Editing a nanobody against esterase YbfF

The target was YbfF, a bacterial esterase. Its site was a mostly helical surface, bordered by loops, on which nonpolar side chains lay beside polar and acidic ones.

Target sequence: MHYVSTGQGPAVVLIHGLFGNLDNLKNLANALEPHYQVIRVDLPNHGQSQHWQQMDYPQLAQECVNLLSTLAIPEAHFVGHSMGGKVAMALALLHPEKVTSLVVADIAPVSYSPRHQKVFAGLTSLPLDSKTTRKTALEHLLAADIDVGTAQFLLKNLQRTDTGFEWKMNLAGLIENYPQIIGWDMPNNSFNKPCFFIRGGESEYVTAEHTDAIMQQFPKVSAKTINGTGHWLHAQKPEIFNRLVVEFIDKHSV

Starting nanobody sequence: QVQLVQSGGGLVQAGGSLRLSCAASVRISSLVFMGWYRQAPGKQRELVADITGGGSTIYADSGKGRFTISRDNAKNTVYLQMNRLKPEDTAVYYCHAIEFGRNSGLAWGQGTQVTVSS

Modelled complex:
Amino acid sequence: MHYVSTGQGPAVVLIHGLFGNLDNLKNLANALEPHYQVIRVDLPNHGQSQHWQQMDYPQLAQECVNLLSTLAIPEAHFVGHSMGGKVAMALALLHPEKVTSLVVADIAPVSYSPRHQKVFAGLTSLPLDSKTTRKTALEHLLAADIDVGTAQFLLKNLQRTDTGFEWKMNLAGLIENYPQIIGWDMPNNSFNKPCFFIRGGESEYVTAEHTDAIMQQFPKVSAKTINGTGHWLHAQKPEIFNRLVVEFIDKHSV
Amino acid sequence: QVQLVQSGGGLVQAGGSLRLSCAASVRISSLVFMGWYRQAPGKQRELVADITGGGSTIYADSGKGRFTISRDNAKNTVYLQMNRLKPEDTAVYYCHAIEFGRNSGLAWGQGTQVTVSS
């Protein structure tokens, strides 16, 4: 698994969401690195990490364990956004001894309905030849009824080549594993260490209906809503998001 | 251009079953998705189920647990098994497919009426 490590001190691992990469969490890493060793990862099938044919949350959790072993880190704080939050939750449930504390950004430990069909249609139909520009790529995704924030996020995966563009992520592999990505088939156990759930006030990813599922598996939970943000809360209000995360990790770091 | 030919559908009593079929003019393993949308009178076309070229299945909430999508690669055919049908499942069901590299190349079948009587 590709990673970037910065700073010194107790370890904090930052995990991006679906179609992301380790640069998505650089702002948070900058806020943490004065006092922590911050490790940002590219999940398998994303960024510069290896491509997998099959992918599920137990496998992704084990890859995080392997990363800690490679770095000689016995345990760390984990911060995950969206899919990365599900990876961090799966790790906390399957390998609790590796997790000092847990921060989950705008995702719940539940199965979600499919919601990425327009995104997949837009990404797979985008022309990748030499006539494509970043401007025409954005226009293409907007025409596929993808909101501007999501379209700009997705285009961070668009990489220039000698003959046009290519996707950095394993798009075909992510499509194939989409049922596992949106699913939640974890053991019915609990993580009994501190955890913090942060939601966007305008996001529908975490709602009141998810409270029971969260508390069943994460009984030591506290929660905050960042008003005026959606699913991309860490990018929309980074100063507030970073302060909440830093304060939580400071409180539980000894 | 991929061509999609649908069969199946018709009238059924509530609680009954139907099986829809859709044959593709290309190997379904070469497609991004192949599956069904439906459109009830006065409503927008909505996803029912999809299957990927690799065989992974995706279901919308409306038919989850009652509908099963499957494929036969040798016949280039995808099936939708619909069980415990309800009157609200009444719609025109459209087979669809998405190919890699097609800018607007969504392919649609001709449509099949499904009517569920109470």
């Amino acid at each position: 698994m590709h990673y970037v490590s910065t700073g010194q001190g107790p370890a904090v691992v930052l995990i991006h969401g679906l179609f992301g990469n380790l640069d998505n969490l650089k702002n948070l890493a900058n806020a943490l690195e004065p006092h922590y060793q911050v490790i940002r990862v590219d999940l398998p099938n994303h960024g510069q990490s290896q491509h997998w044919q099959q992918m599920d949350y137990p496998q992704l959790a084990q890859e995080c364990v392997n990363l800690l072993s490679t770095l000689a880190i016995p345990e760390a704080h984990f911060v995950g956004h969206s899919m990365g939050g599900k990876v961090a939750m799966a790790l906390a449930l399957l390998h609790p001894e590796k997790v000092t504390s847990l921060v989950v950004a705008d995702i719940a430990p539940v199965s979600y309905s499919p919601r990425h069909q327009k995104v997949f249609a837009g990404l797979t139909s985008l022309p990748l030849d030499s006539k494509t520009t970043r401007k025409t790529a954005l226009e293409h995704l907007l025409a596929a009824d993808i909101d501007v924030g999501t379209a700009q996020f997705l285009l961070k995966n668009l990489q220039r080549t000698d003959t046009g563009f290519e996707w950095k992520m394993n798009l075909a592999g992510l499509i194939e594993n989409y049922p596992q990505i949106i699913g939640w088939d974890m053991p019915n156990n609990s993580f009994n260490k501190p955890c913090f759930f942060i939601r966007g006030g305008e996001s529908e990813y975490v709602t009141a209906e998810h409270t029971d599922a969260i508390m069943q598996q994460f009984p030591k939970v506290s929660a905050k809503t960042i008003n005026g943000t959606g699913h991309w809360l860490h990018a929309q209000k980074p100063e507030i998001f970073n302060r909440l995360v830093v304060e939580f990790i400071d409180k539980h770091s000894v | 251009q991929v061509q999609l030919v649908q069969s199946g559908g018709g009238l059924v009593q509530a609680g009954g079953s139907l099986r829809l079929s859709c044959a593709a003019s290309v190997r379904i393993s070469s497609l991004v998705f192949m599956g069904w949308y439906r459109q009830a009178p006065g409503k927008q076309r909505e996803l029912v189920a999809d299957i990927t070229g690799g065989g992974s299945t995706i279901y919308a909430d409306s038919g989850k647990g009652r509908f099963t999508i499957s494929r036969d690669n040798a016949k280039n055919t995808v099936y939708l098994q619909m069980n415990r049908l309800k009157p609200e499942d009444t719609a025109v069901y459209y087979c669809h497919a998405i190919e890699f590299g097609r800018n607007s190349g969504l392919a649609w079948g001709q449509g099949t009426q499904v009517t569920v009587s109470s």

All structures and binding outcomes here were computer predictions, and none was measured. Numbering runs sequentially along each chain, without an antibody scheme.

At the start, all three binding loops met the target. In CDR1, Val32 and Phe33 rested on target Ile175. In CDR2, Thr52, Gly54 and Ser56 hydrogen-bonded to target Glu176, while Ile58 lay against target Pro114, Tyr178 and Pro179. CDR3 touched target Ala121 and Thr124. Each trial edited the working design, the best found up to then.

Trial 1 put leucine in place of both Ser56 in CDR2 and Gly101 in CDR3. Next to the working design, the variant was predicted to bind far worse, and it was dropped. Ser56 had hydrogen-bonded to target Glu176, and the backbone of Gly101 to that of target Thr124. The variant could not be placed reliably. Leucine lacks serine's hydroxyl and needs more room than glycine, so either edit might have been responsible.

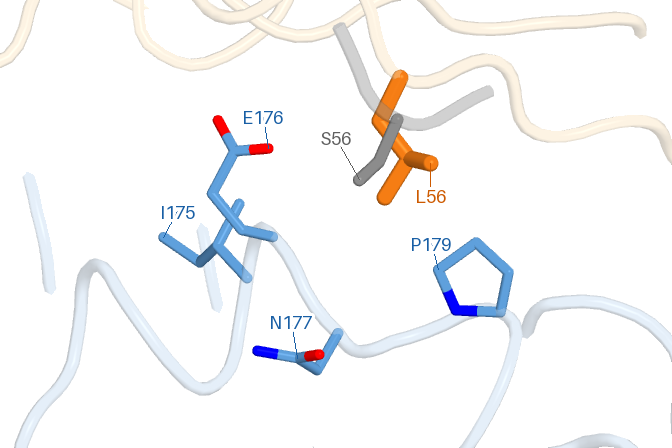
Leucine (orange) in place of binder Ser56 (gray), with target Ile175, Glu176, Asn177 and Pro179 (blue). These views use one predicted model apiece and draw its polar contacts as dashes; some don't hold up in repeat predictions, and the text doesn't count them.

Trial 2 put histidine in place of Val32 in CDR1 and tryptophan in place of Thr57 in CDR2. Predicted engagement of the target was reduced, and neither edit was kept. Val32 had nestled against target Thr124 and Ile175, whereas Thr57 only grazed target Pro179. A polar ring may have fitted poorly in valine's place, but no dependable pose emerged, and the tryptophan could also have mattered.

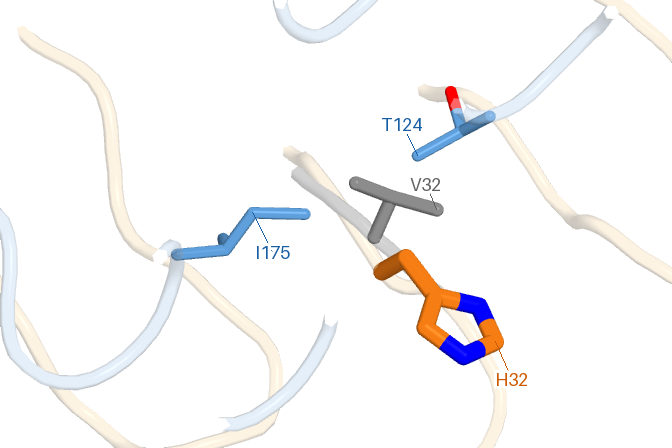
Histidine in place of binder Val32, laid onto the earlier design's pose beside target Thr124 and Ile175.

Trial 3 put leucine in place of Val32 and tryptophan in place of Phe33, both in CDR1. The variant showed much poorer predicted binding and was discarded. The original pair had covered target Phe120, Thr124 and Ile175. Both replacements were hydrophobic but larger, which suggested crowding, although the modelled complex was too uncertain to show it.

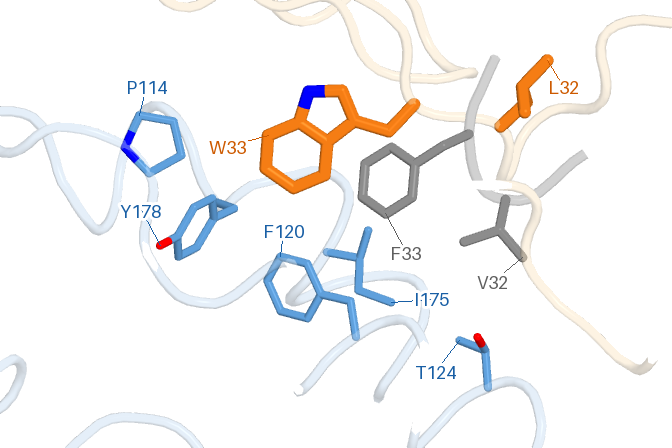
Leucine and tryptophan in place of binder Val32 and Phe33, with target Phe120, Thr124, Ile175 and Tyr178.

Trial 4 put threonine in place of Ser29 in CDR1 and tryptophan in place of Phe100 in CDR3. Compared with the working design, this variant was predicted to bind far better, and both edits were carried forward. Phe100 had touched target Thr124 alone, while Trp100 also reached target Leu171, Ala172 and Ile175. Position 29 made no lasting contact before or after. The broad indole ring, covering more nonpolar surface, was therefore the likelier cause, though it was never tested alone.

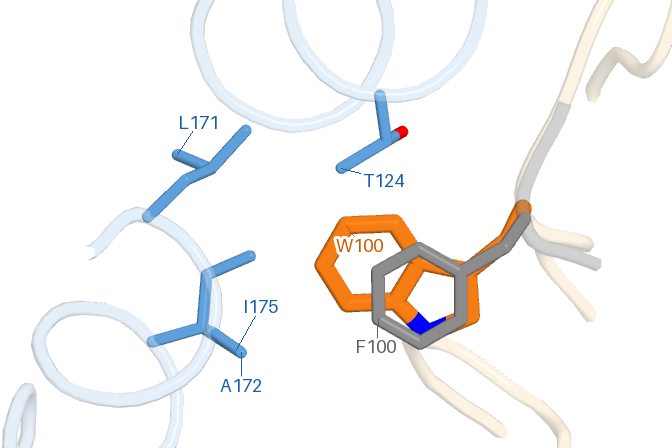
Tryptophan in place of binder Phe100, with target Thr124, Leu171, Ala172 and Ile175.

Trial 5 edited each loop, with proline in place of Val32, asparagine in place of Ser56 and tyrosine in place of Glu99. Predicted engagement improved, and this became the working design. Pro32 stayed on target Ile175 and Asn56 preserved hydrogen bonding to target Glu176, though their respective contacts with target Thr124 and Pro179 lapsed. Where Glu99 had only brushed Thr124, the backbone of Tyr99 hydrogen-bonded to it.

Elsewhere, the backbone of binder Gly53 bonded to Glu176, binder Tyr37 and His96 took over from Leu47 at target Gln117, and binder Asp61 lost its bond to target Ser113. The interface seemed to have resettled, and no single edit could be credited.

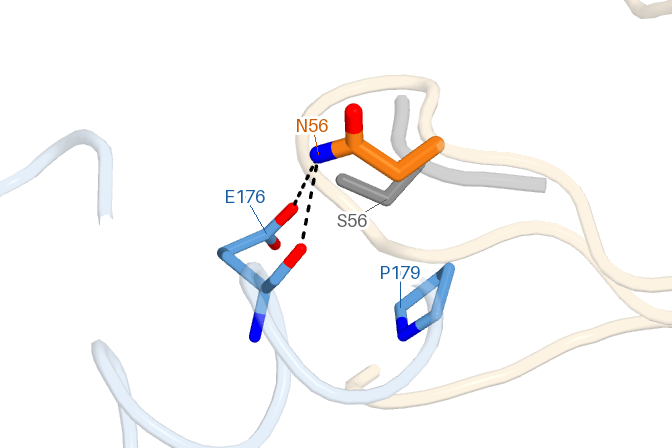
Asparagine in place of binder Ser56, with target Glu176 and Pro179.

Trial 6 put arginine in place of Asn56 in CDR2 and serine in place of Tyr99 in CDR3. The variant showed poorer computed binding and was set aside. Arg56 formed a salt bridge with target Glu176, hydrogen-bonded to target Asn177 and touched target Pro179, while Ser99 kept the backbone bond to target Thr124. However, binder Gly53 lost Glu176, and binder Tyr37 and His96 lost target Gln117. An attractive charge pair may thus have come at a cost to the surrounding fit.

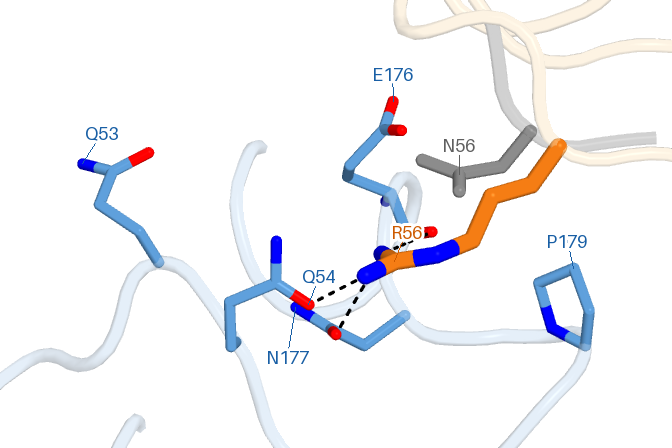
Arginine in place of binder Asn56, with target Glu176, Asn177 and Pro179.

Trial 7 put threonine in place of Ile58 in CDR2 and aspartate in place of Tyr99 in CDR3. Beside the working design, the variant was expected to bind far worse, and it was not kept. Its placement was unreliable, leaving only the old contacts as clues. Threonine brought a hydroxyl to where Ile58 had met the rings of target Pro114, Tyr178 and Pro179. Aspartate might also have disturbed the backbone bond to target Thr124, though charge alone was a weak explanation, since glutamate had once occupied that position.

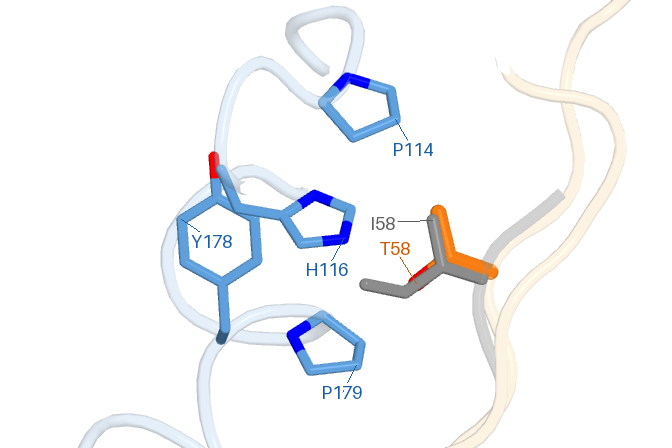
Threonine in place of binder Ile58, laid onto the earlier design's pose near target Pro114, Tyr178 and Pro179.

Trial 8 put histidine in place of Gly54 and tryptophan in place of Thr57, both in CDR2. Predicted engagement fell sharply, so the working design stood. Gly54 had bonded through its backbone to target Glu176, while Thr57 hardly met the target. Glycine permits turns that other residues strain to make, and losing it may have distorted the loop. Yet there was no trustworthy pose, and Trp57 had also been present in the decline of trial 2.

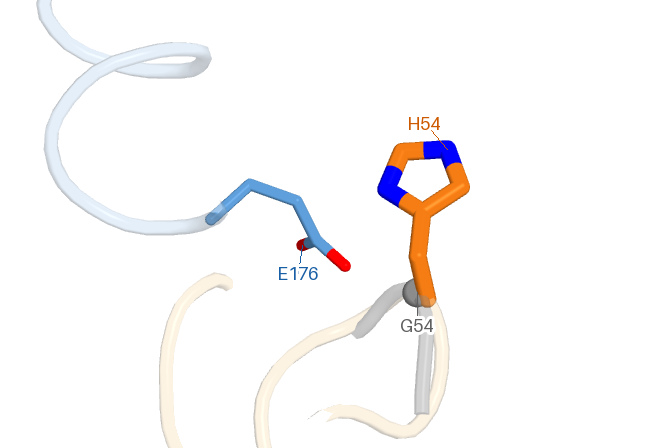
Histidine in place of binder Gly54, with target Glu176.

Trial 9 put arginine in place of Thr52 and isoleucine in place of Thr57 in CDR2, with isoleucine in place of Gly105 in CDR3. The variant showed far poorer predicted binding and was dropped. Thr52 had hydrogen-bonded to target Glu176, and Gly105 had skimmed target Ala121, Thr124 and Ser125. The new contacts could not be established. Arginine may have been too long despite its complementary charge, or the isoleucines too bulky.

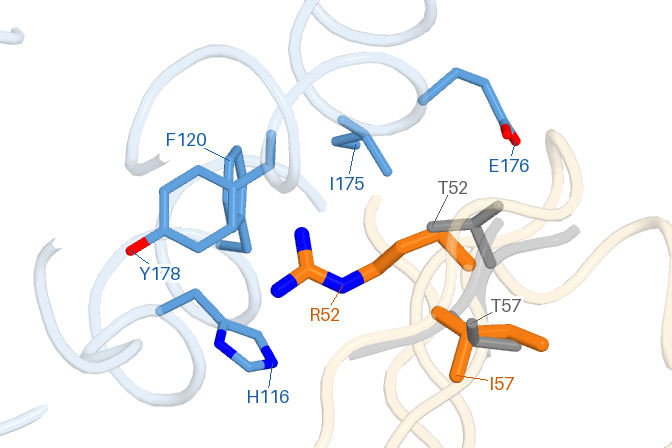
Arginine and isoleucine in place of binder Thr52 and Thr57, laid onto the earlier design's pose with target Ile175, Glu176 and Tyr178.

Trial 10 put valine in place of Ile58 in CDR2 and glycine in place of Asn103 in CDR3. Against the working design, the variant was predicted to bind better, and both edits were adopted. Val58 remained on target Pro114 and Pro179 but no longer reached Tyr178. Gly103 retained the backbone bond to target Ser125, which needed no side chain. Binder Asp50 replaced Tyr37 and His96 at target Gln117, and binder Asp61 regained target Ser113. Smaller residues perhaps let the surfaces settle more comfortably, although their separate effects were unknown.

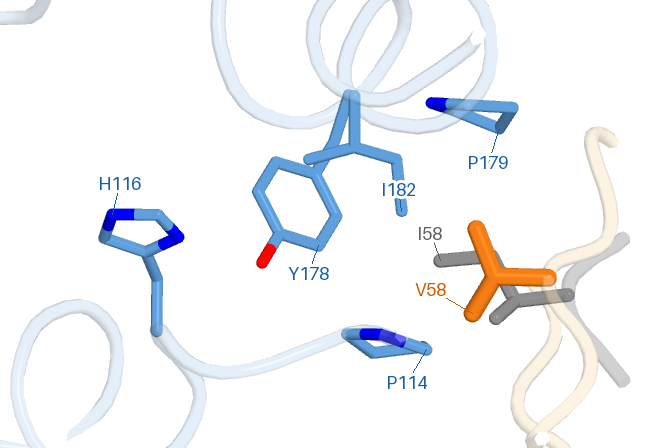
Valine in place of binder Ile58, with target Pro114, Tyr178, Pro179 and Ile182.

Trial 11 put glutamine in place of Gly54 in CDR2, with methionine in place of Trp100 and lysine in place of Gly105 in CDR3. Modelled engagement was greatly reduced, and the edits were discarded. No convincing pose was found. Flexible methionine probably could not match tryptophan's flat coverage of target Thr124, Leu171, Ala172 and Ile175. The other edits added bulk beside target Glu176 and near target Ala121 and Ser125, and could equally have contributed.

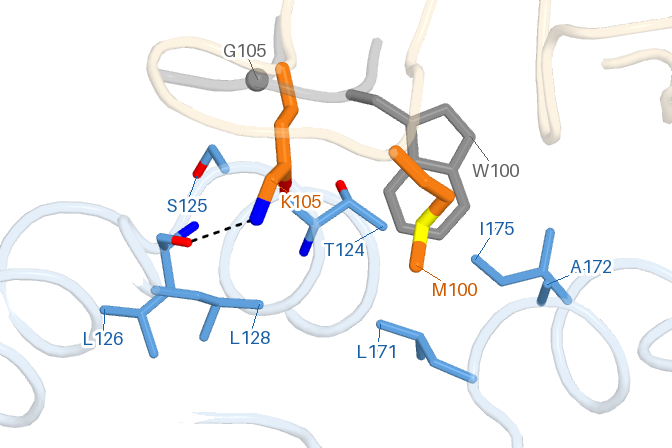
Methionine and lysine in place of binder Trp100 and Gly105, with target Thr124, Ser125, Leu171, Ala172 and Ile175.

Trial 12 put histidine in place of Thr57 in CDR2 and isoleucine in place of Tyr99 in CDR3. The variant showed essentially unchanged predicted binding, and the working design was retained. His57 grazed target Pro179 as threonine had, and Ile99 made the same backbone bond to target Thr124. Neither position seemed to rely much on side-chain contact, which would explain the tolerance.

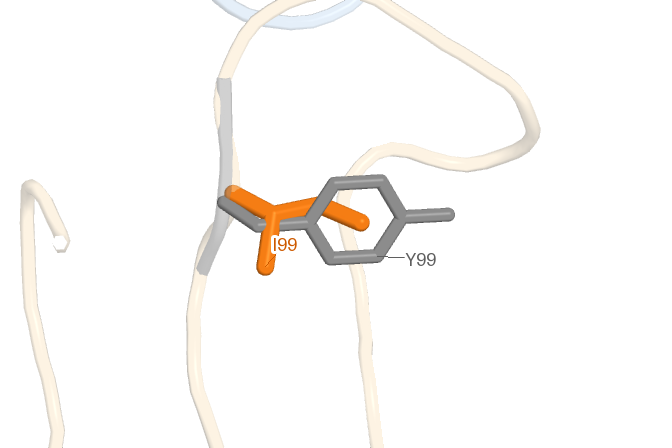
Isoleucine in place of binder Tyr99, with no target residue near enough to draw.

Trial 13 put leucine in place of Phe33 in CDR1, and asparagine in place of both Gly53 in CDR2 and Gly101 in CDR3. Next to the working design, the variant was predicted to bind worse, and it was set aside. Leu33 kept target Phe120 but lost Ile175 and Tyr178. Asn53 lost the backbone bond to target Glu176, whereas Asn101 preserved the one to target Thr124. The contacts thus pointed to the missing aromatic ring or the altered CDR2 turn, without separating them.

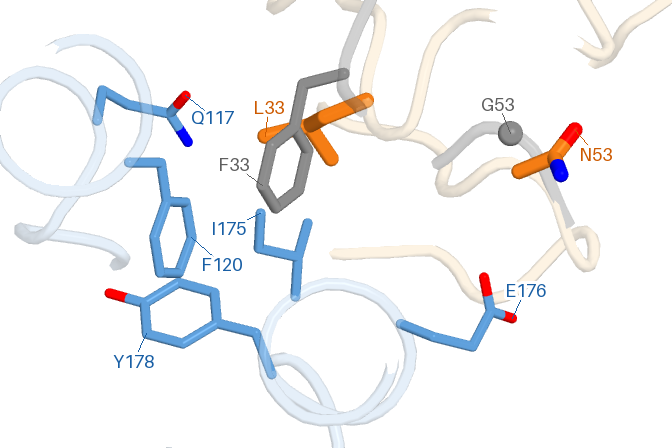
Leucine and asparagine in place of binder Phe33 and Gly53, with target Phe120, Ile175, Glu176 and Tyr178.

Trial 14 put aspartate in place of Val58 in CDR2 and glycine in place of Arg102 in CDR3. Predicted engagement dropped steeply, and neither edit was kept. Val58 had rested on target Pro114 and Pro179, and Arg102 had formed a salt bridge with target Asp129. The new pose was uncertain, but placing a charge against nonpolar rings and removing a charge pair were both plausible costs.

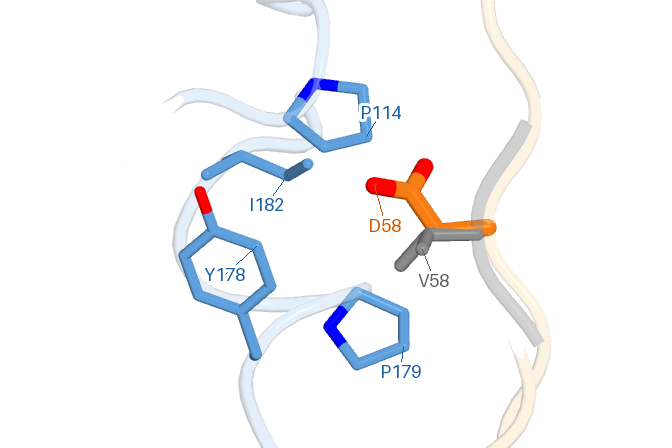
Aspartate in place of binder Val58, laid onto the earlier design's pose with target Pro114, Tyr178, Pro179 and Ile182.

The best design overall came from trial 10. It carried Thr29, Pro32, Asn56, Val58, Tyr99, Trp100 and Gly103, and was predicted to bind far better than the start, with a confidently modelled interface.

Final sequence: QVQLVQSGGGLVQAGGSLRLSCAASVRITSLPFMGWYRQAPGKQRELVADITGGGNTVYADSGKGRFTISRDNAKNTVYLQMNRLKPEDTAVYYCHAIYWGRGSGLAWGQGTQVTVSS

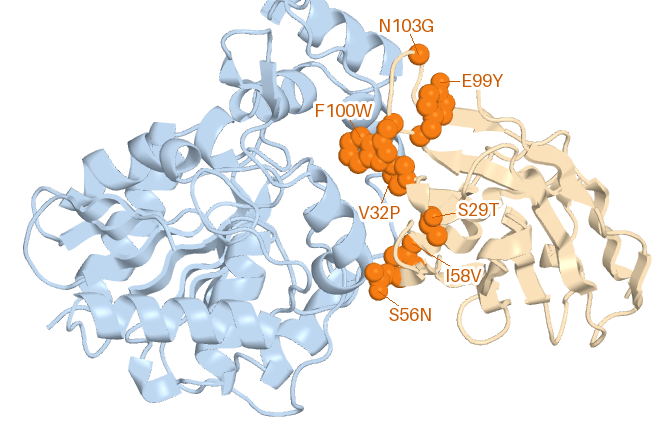
The final complex, with the target pale blue, the binder pale orange and side chains that differ from the start as orange spheres.

Taken together, the predictions favored nonpolar cover around target Ile175, supplied by a broad tryptophan at binder position 100, phenylalanine at 33 and a compact residue such as proline at 32. Against target Pro114 and Pro179, they favored valine or isoleucine at binder position 58. Target Glu176 was best served by modest, neutral hydrogen-bonding residues, binder Thr52 and Asn56, together with the backbones of Gly53 and Gly54. In CDR3, the backbone at 99, 101 and 103 held target Thr124 and Ser125 with some freedom of side chain, while Arg102 paired with target Asp129.

The predictions disfavored variants with extra bulk at binder positions 52 to 54, 56 or 105, a polar residue at 58, a resized side chain at 33, or the loss of Trp100 or Arg102. Because the edits always came in groups, each of these preferences remained an inference.